# A nanobody against acetoin utilization protein AcuA

An aspartate lies in a loop of the Eubacteriales acetoin utilization protein AcuA, flanked by a proline and a glycine. This loop, a helix and the turn after it formed the site for a 112-residue nanobody. All structures and outcomes here were computed, not measured in an assay.

Target sequence: MSTACCAVESLKTSLGEILIEGPLEAAKLEELSMNNKLTVFRPPAKQKEALAAIARLPEGMVYIARYGREIAGYVTFHYPDGFSRWSRHPAVLELGGIEISPDWRQRGIGVALLREAFSNPVMENHIIVTVEFCWHWDLKSSGLDLFMYQKMLARLFGSVGLSRRDTDDPDIVEHPANVLMVRVGANVSCEDNMKFDNMLFEDSGYKI

Starting nanobody: EVQLVESGGGLVQAGGSLRLSCVASGISISNNAMAWYRQPPGNERDWVATILNGNTRYADSVKGRFTVSRDNAKNTLYLQMNSLEPEDTATYYCWDFYRDIWGQGTLVTVSS

Computed backbone of the complex, before any changes:
């Protein structure tokens, strides 16, 4: 493991060496290929375009796991959509998605991606949220039922300090398996954290 | 219906300037990530610039020459293009990142 400030984390697997790196610039992402089974959100070519677009956003970040020049997995962070409840908070940053190719799953790559991303000191300045919708879950390829998949996500995100929070957000309450997970960074003020807590339930009548 | 409509393209000589506009309807652009892309003749679309919450990023090929901005009162995104070169010849599109909506494009031709 290199001690250099720009070092890339290496993870040895039975299938070969995976490199974990980020945040990547869009130009670097464009030089790489996408594993053809990275299909959870978009066809791989379209998802690579989406990753590059995130990297071009102010405060957008993409971390990847790659085998040679092929992306095997990724995790993304960006400011929430302007129509999202969570965009109303200046410290919120959304974990937009994480995906590991079926070719590479169950080798610790998801945990390694998250650990590398959350080692970035910038994460301590944010309230990291992820909104997990069960209709995006790859149950077929993973071999997990709905409850096992939710538990796997909770363990994965829990490994870097995210925990479930209850909310009346209409998109989350639409299905009982949907979940909001939150991590409050160490540099987030008590006032900002209280503001976020007050956003969890907007039916109180005093928050407009 | 959400629409983005670009205008301001045209023919200009190398070294000249143009300002492109992108008027949004059906949404407010004030709290969205907005971008400019361009498609040179016979080529794929290339990213030009992005603006989000007053912060901007630019492709290396246009840094120092192009400026993206917005006027929230007019719901309009701008691209000021200075020191134009023949390589800047393209159809320029505005794009809403979150909704993945493109405008129709406006043609810029830079003659040598």
């Amino acid at each position: 493991m290199s001690t250099a400030c720009c070092a890339v984390e290496s993870l040895k697997t039975s299938l070969g060496e995976i490199l974990i790196e980020g945040p990547l610039e869009a130009a670097k992402l464009e030089e790489l290929s996408m594993n053809n089974k990275l299909t959870v959100f978009r066809p791989p070519a379209k998802q690579k375009e989406a990753l590059a677009a995130i990297a071009r956003l102010p405060e957008g970040m993409v971390y990847i796991a790659r085998y040679g020049r092929e992306i095997a997995g990724y995790v993304t962070f960006h400011y929430p959509d302007g129509f999202s409840r969570w965009s109303r908070h200046p410290a919120v940053l959304e974990l937009g998605g994480i995906e590991i190719s079926p070719d590479w799953r169950q080798r610790g790559i998801g945990v390694a991606l998250l650990r590398e991303a959350f080692s970035n000191p910038v994460m301590e300045n944010h309230i990291i949220v992820t909104v997990e919708f069960c209709w995006h879950w790859d149950l077929k390829s993973s071999g997990l039922d709905l409850f096992m998949y939710q538990k796997m996500l909770a363990r994965l995100f829990g490994s870097v300090g995210l925990s479930r929070r209850d909310t009346d957000d209409p998109d989350i309450v639409e299905h009982p398996a949907n979940v909001l997970m939150v991590r409050v960074g160490a540099n987030v003020s008590c006032e900002d954290n209280m503001k976020f807590d007050n956003m969890l339930f907007e039916d109180s009548g005093y928050k407009i | 219906e959400v629409q983005l409509v670009e205008s301001g393209g045209g023919l200009v000589q190398a070294g000249g300037s143009l300002r492109l506009s992108c008027v949004a309807s059906g949404i407010s652009i004030s709290n969205n990530a907005m971008a400019w892309y361009r498609q040179p003749p016979g080529n794929e679309r290339d990213w030009v610039a992005t603006i989000l919450n007053g912060n901007t990023r630019y492709a290396d090929s246009v840094k120092g020459r192009f400026t993206v901005s917005r006027d929230n009162a007019k719901n309009t995104l701008y691209l000021q293009m200075n020191s134009l070169e023949p390589e800047d010849t393209a159809t320029y599109y505005c794009w809403d990142f979150y909704r993945d909506i493109w405008g129709q494009g406006t043609l810029v031709t830079v003659s040598s």

Residues are numbered sequentially along each chain, not by an antibody scheme. In the starting model, CDR2 lay against target L57 and P58, while CDR3 reached from the helix at target A53 to the loop holding that aspartate, D81. Each step was made on the current lead and compared with it.

## Binder positions 52 and 98

Step 1 scored L52Y+Y98G against the target, with a large predicted loss in affinity. Binder L52 had rested on target P58 and Y79. Binder Y98 had lain against target P80 and D81 and hydrogen-bonded to the backbone of Y79 and P80. The variant could not be placed reliably, and either swap could have been responsible.

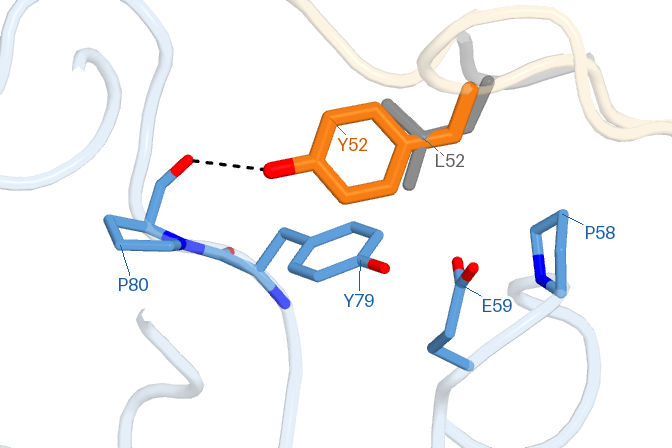
L52Y near target P58, E59, Y79 and P80, with the old side chain gray, the new one orange and target residues blue. Here and below, any dashes link polar atoms that lie close in one sampled model; the text follows the consensus of the predictions, so the two can differ.

With Y98P in step 2, the binder was predicted to grip far worse, and its position was again uncertain. Proline removes the aromatic ring and constrains the backbone, either of which could have disturbed CDR3.

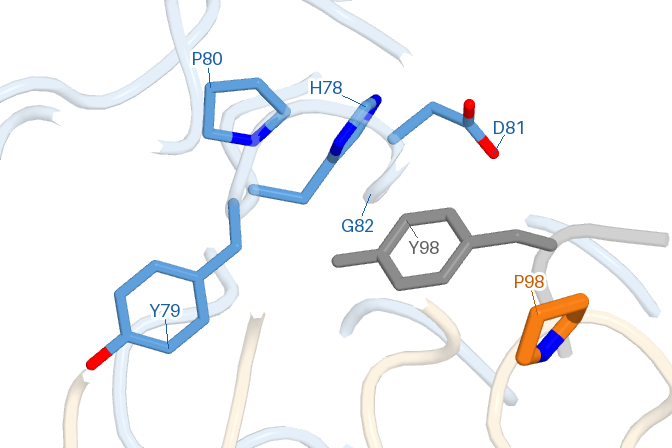
Y98P beside the target stretch from H78 to G82.

Step 3 assessed L52S, which was predicted to outperform the current lead by a wide margin. Serine kept the contact with target P58, gave up Y79 and added a hydrogen bond to E59. A small hydroxyl group probably suited this acidic neighbor better than leucine did. The swap was carried forward.

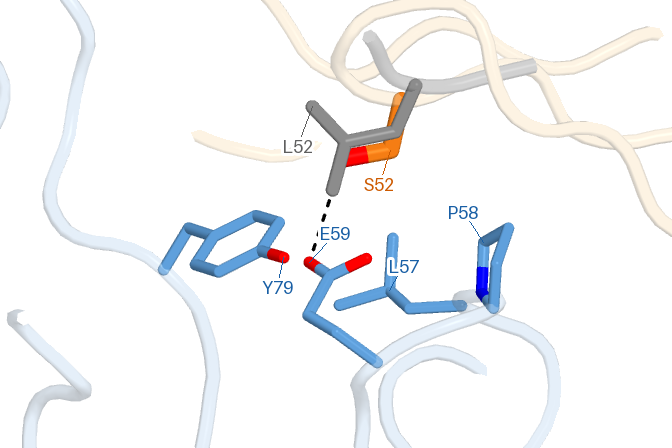
L52S with target L57, P58, E59 and Y79.

Y98I+D100E, in step 4, brought a large computed loss in affinity and no dependable binding geometry. Binder D100 had made no lasting target contact, so suspicion fell on losing the Y98 ring, although the swaps were not separated.

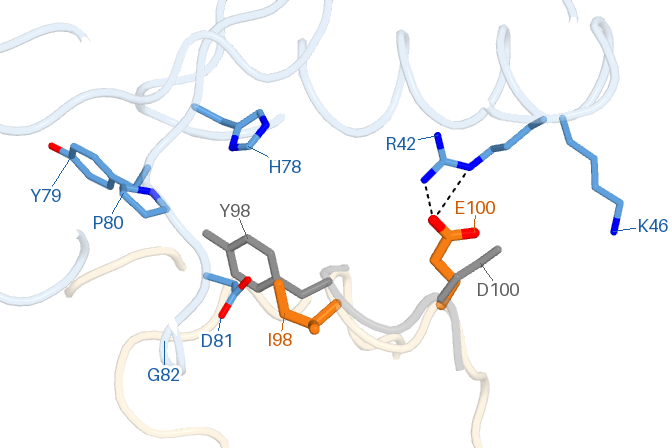
Y98I+D100E with target R42, K46 and H78 to G82.

With S52Y+N55R in step 5, the predicted grip was far weaker. Binder S52 and N55 had both touched target P58, and S52 had bonded to E59. Two bulky replacements may have crowded this turn, but the model was too uncertain to show it.

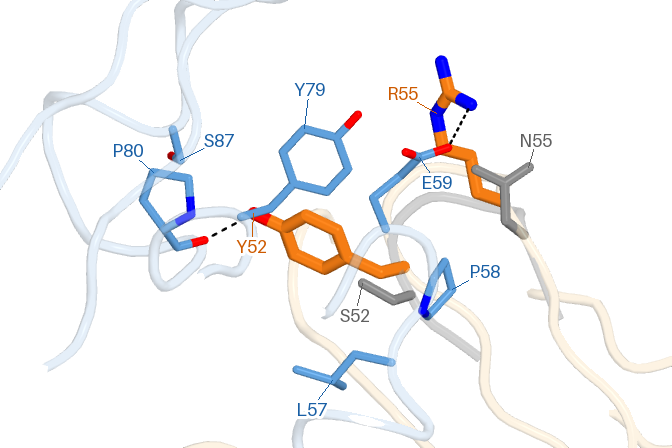
S52Y+N55R around target P58, E59 and Y79.

## The edges of the target's D81 loop

Step 6 assessed N31F, and the binder was predicted to perform like the current lead. In CDR1, asparagine had only grazed target G82, whereas phenylalanine settled against it. Glycine offers a ring little surface, which may be why nothing was gained. The swap was not kept.

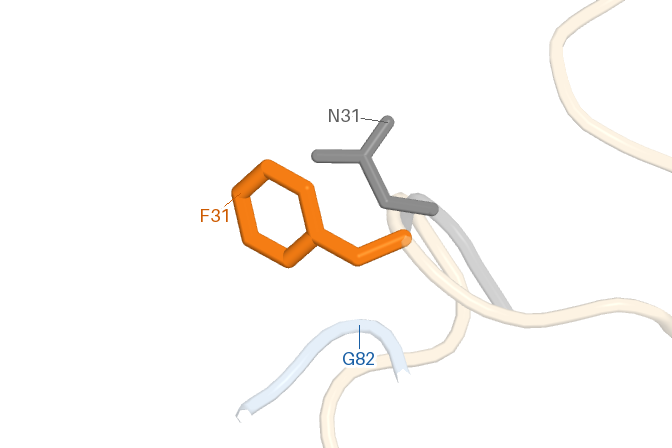
N31F next to target G82.

In step 7, N53G+R99H left predicted affinity about the same and was not adopted. Binder position 53 lost most of its contact with target Y79. Histidine at 99 still lay against target F83 but lacked arginine's salt bridge to D81. That bridge therefore seemed dispensable, unless the glycine compensated.

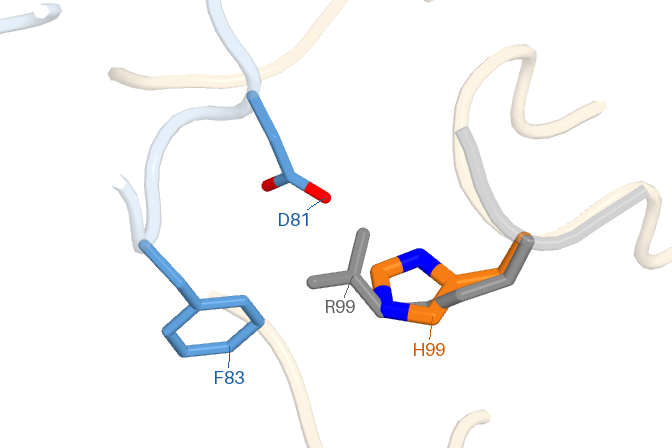
R99H with target D81 and F83.

## The target helix and the turn after it

With F97L in step 8, the binder was predicted to grip worse. Binder F97 had covered target A53, I54, L57 and H78, while leucine reached only A53 and L57. Neighboring binder Y98 also traded its hydrogen bond to the target P80 backbone for one to H78. The smaller side chain probably underfilled this largely hydrophobic patch.

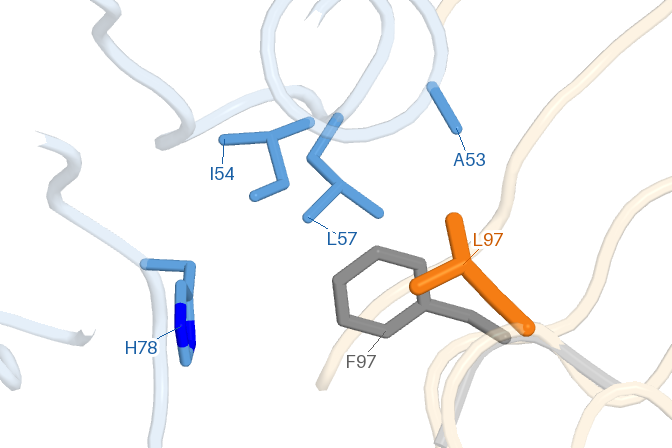
F97L against target A53, I54, L57 and H78.

Step 9 assessed R57N, which was predicted to outperform the current lead and replaced it. Binder R57 had formed a salt bridge with target E25, bonded to the A55 backbone and leaned on R56, L57 and P58. Asparagine simply hydrogen-bonded to the target R56 backbone and touched P58. The shorter contact list does not explain the gain, though removing a flexible positive side chain from beside target R56 may have helped.

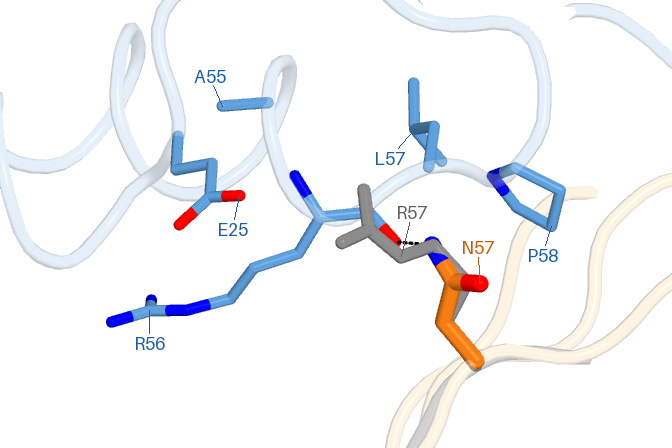
R57N with target E25, A55, R56, L57 and P58.

## Around target E59, Y79 and D81

S52D, in step 10, produced a large predicted loss in affinity, with no trustworthy placement. Binder S52 had hydrogen-bonded to target E59, so aspartate would probably have brought two negative charges together.

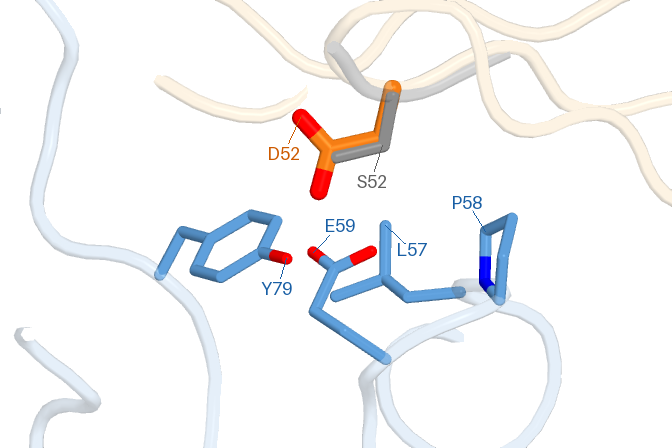
S52D laid onto the earlier design's pose, near target L57, P58, E59 and Y79.

With N53Y in step 11, the modelled grip was about the same. Tyrosine touched target Y79, as asparagine had, and added a hydrogen bond to the P80 backbone. The extra bond brought no evident benefit, and binder N53 stayed.

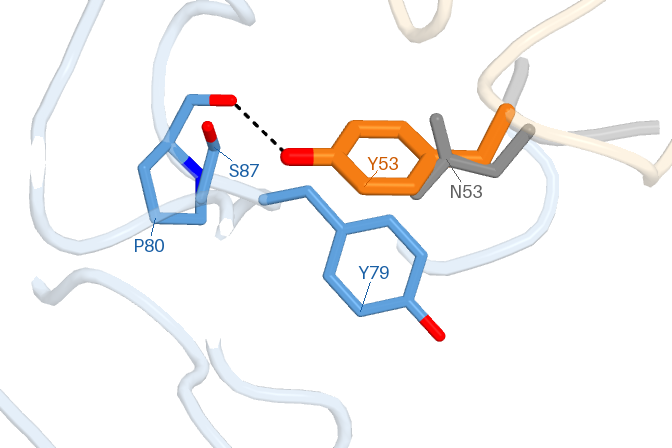
N53Y with target Y79, P80 and S87.

Step 12 assessed Y98R, which was predicted to underperform the current lead. Arginine made a salt bridge with target D81 but lost tyrosine's packing on P80 and both backbone hydrogen bonds. Complementary charge apparently could not replace a ring lying along the loop.

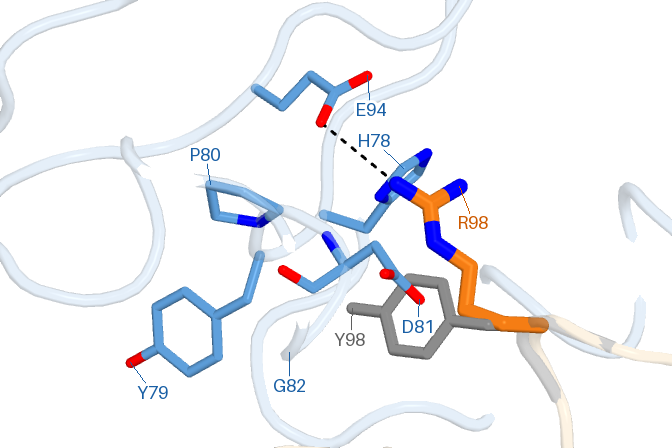
Y98R with target H78 to G82 and E94.

In step 13, F97W+Y98D gave a large computed drop in affinity. Tryptophan touched target I54, L57 and H78 but no longer A53. Aspartate bonded to the target G82 backbone, yet left P80 and sat close to the like-charged D81. Binder I27 also lost contact with target F83. Repulsion and the missing ring at 98 are plausible causes, so tryptophan could not be judged separately.

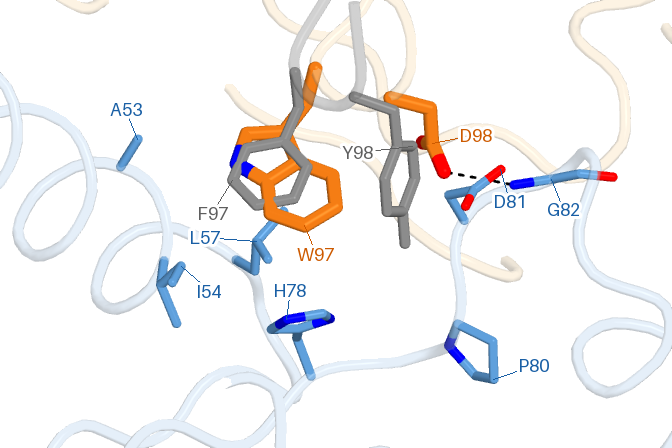
F97W+Y98D with target A53, I54, L57, H78, P80, D81 and G82.

With S52R in step 14, the binder was expected to grip far worse. Arginine replaced serine's hydrogen bond to target E59 with a salt bridge, touched P58 and Y79, and bonded to the P80 backbone. However, binder N53 came away from target Y79, and binder N57 from P58. The long side chain seemed to win its contacts at its neighbors' expense.

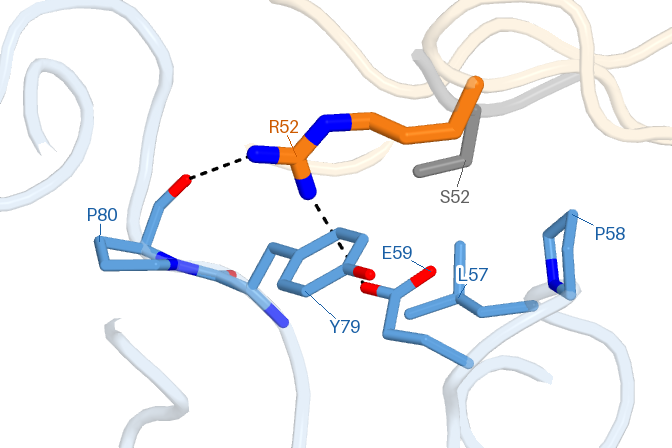
S52R with target L57, P58, E59, Y79 and P80.

Step 15 assessed S52H, which fell short of the current lead in the prediction. Histidine preserved the hydrogen bond to target E59 and pressed against P58, E59 and Y79. Binder Y98 shifted toward target H78 and lost its bond to the P80 backbone. Together with the other swaps at 52, this suggested that small size mattered as well as hydrogen bonding.

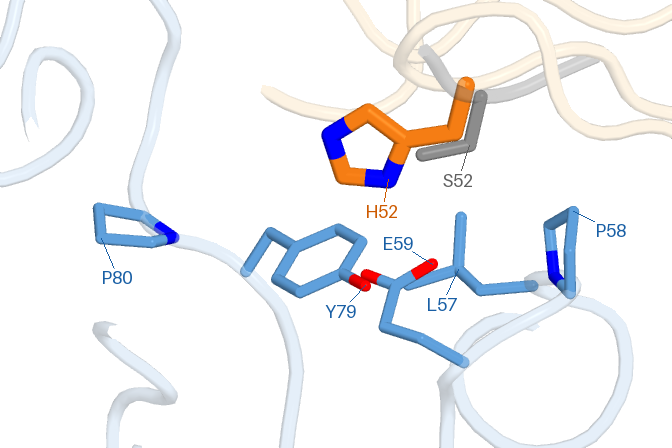
S52H with target L57, P58, E59, Y79 and P80.

N53K+Y98F, in step 16, gave a predicted gain in affinity and became the current lead. Lysine kept the contact with target Y79 and reached the S87 backbone with a hydrogen bond. Phenylalanine gave up tyrosine's backbone bonds but lay against target H78, P80 and D81. Binder N32 also gained a hydrogen bond to the target G82 backbone. Neither swap can be credited alone, but the tyrosine hydroxyl was evidently not required in this combination.

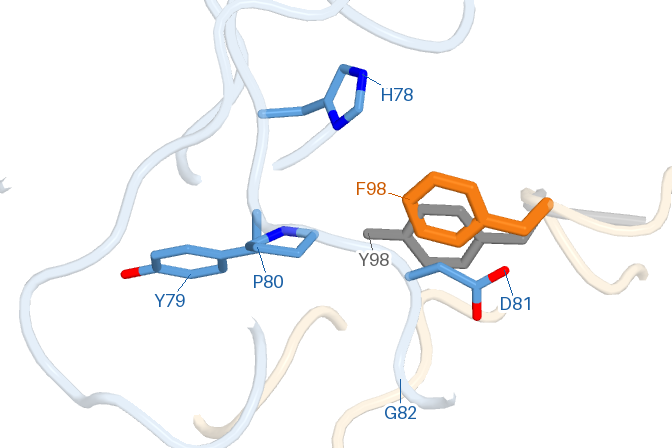
Y98F with target H78, Y79, P80, D81 and G82.

With F98L in step 17, the predicted grip was far weaker. Leucine retained only the contact with target D81, losing H78 and P80. Hydrophobicity alone thus seemed insufficient, and the flat ring was probably what spanned these residues.

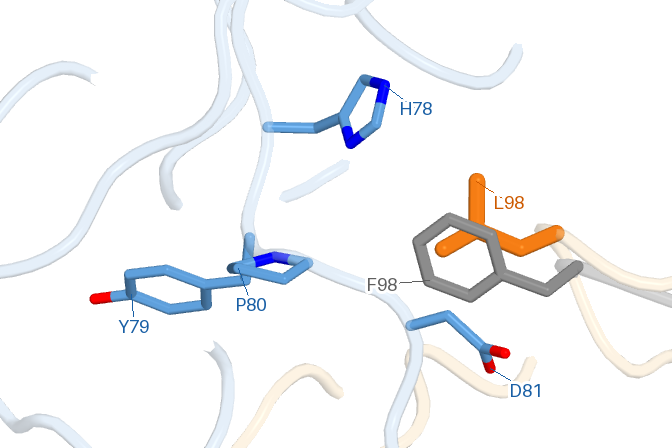
F98L with target H78, Y79, P80 and D81.

## The interface as a whole

The best design came from step 16 and carried L52S+N53K+R57N+Y98F. It was predicted to bind far better than the starting nanobody, with a confidently modelled interface.

Final nanobody: EVQLVESGGGLVQAGGSLRLSCVASGISISNNAMAWYRQPPGNERDWVATISKGNTNYADSVKGRFTVSRDNAKNTLYLQMNSLEPEDTATYYCWDFFRDIWGQGTLVTVSS

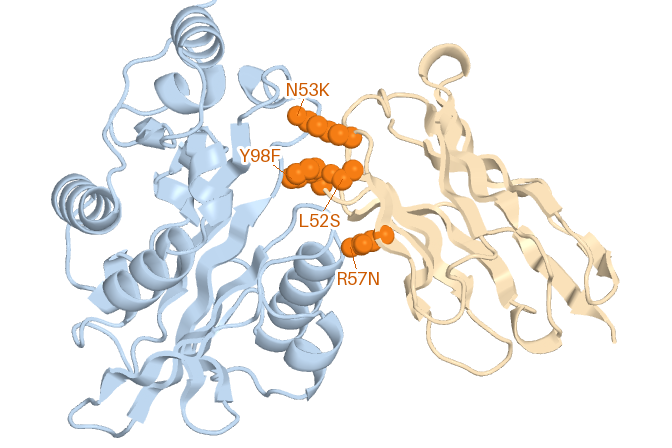
The final complex, with the target pale blue, the binder pale orange and side chains that differ from the start as orange spheres.

The predictions favored two aromatic rings in CDR3: phenylalanine at binder 97 against target A53, I54 and L57, and phenylalanine or tyrosine at 98 along P80 and D81. In CDR2, they favored a small, uncharged hydrogen-bond donor at 52 facing target E59, and asparagine over arginine at 57.

Binder positions 31, 53 and 99 appeared more tolerant, with lysine at 53 part of the best combination. Binder W47, T50 and W95 touched target R56, L57 and A53, respectively, but were never varied.

The predictions argued against bulk or charge at binder 52, shrinking 97 to leucine, and any of the nonaromatic residues tried at 98. Salt bridges to target E59 or D81 did not make up for the packing lost in forming them.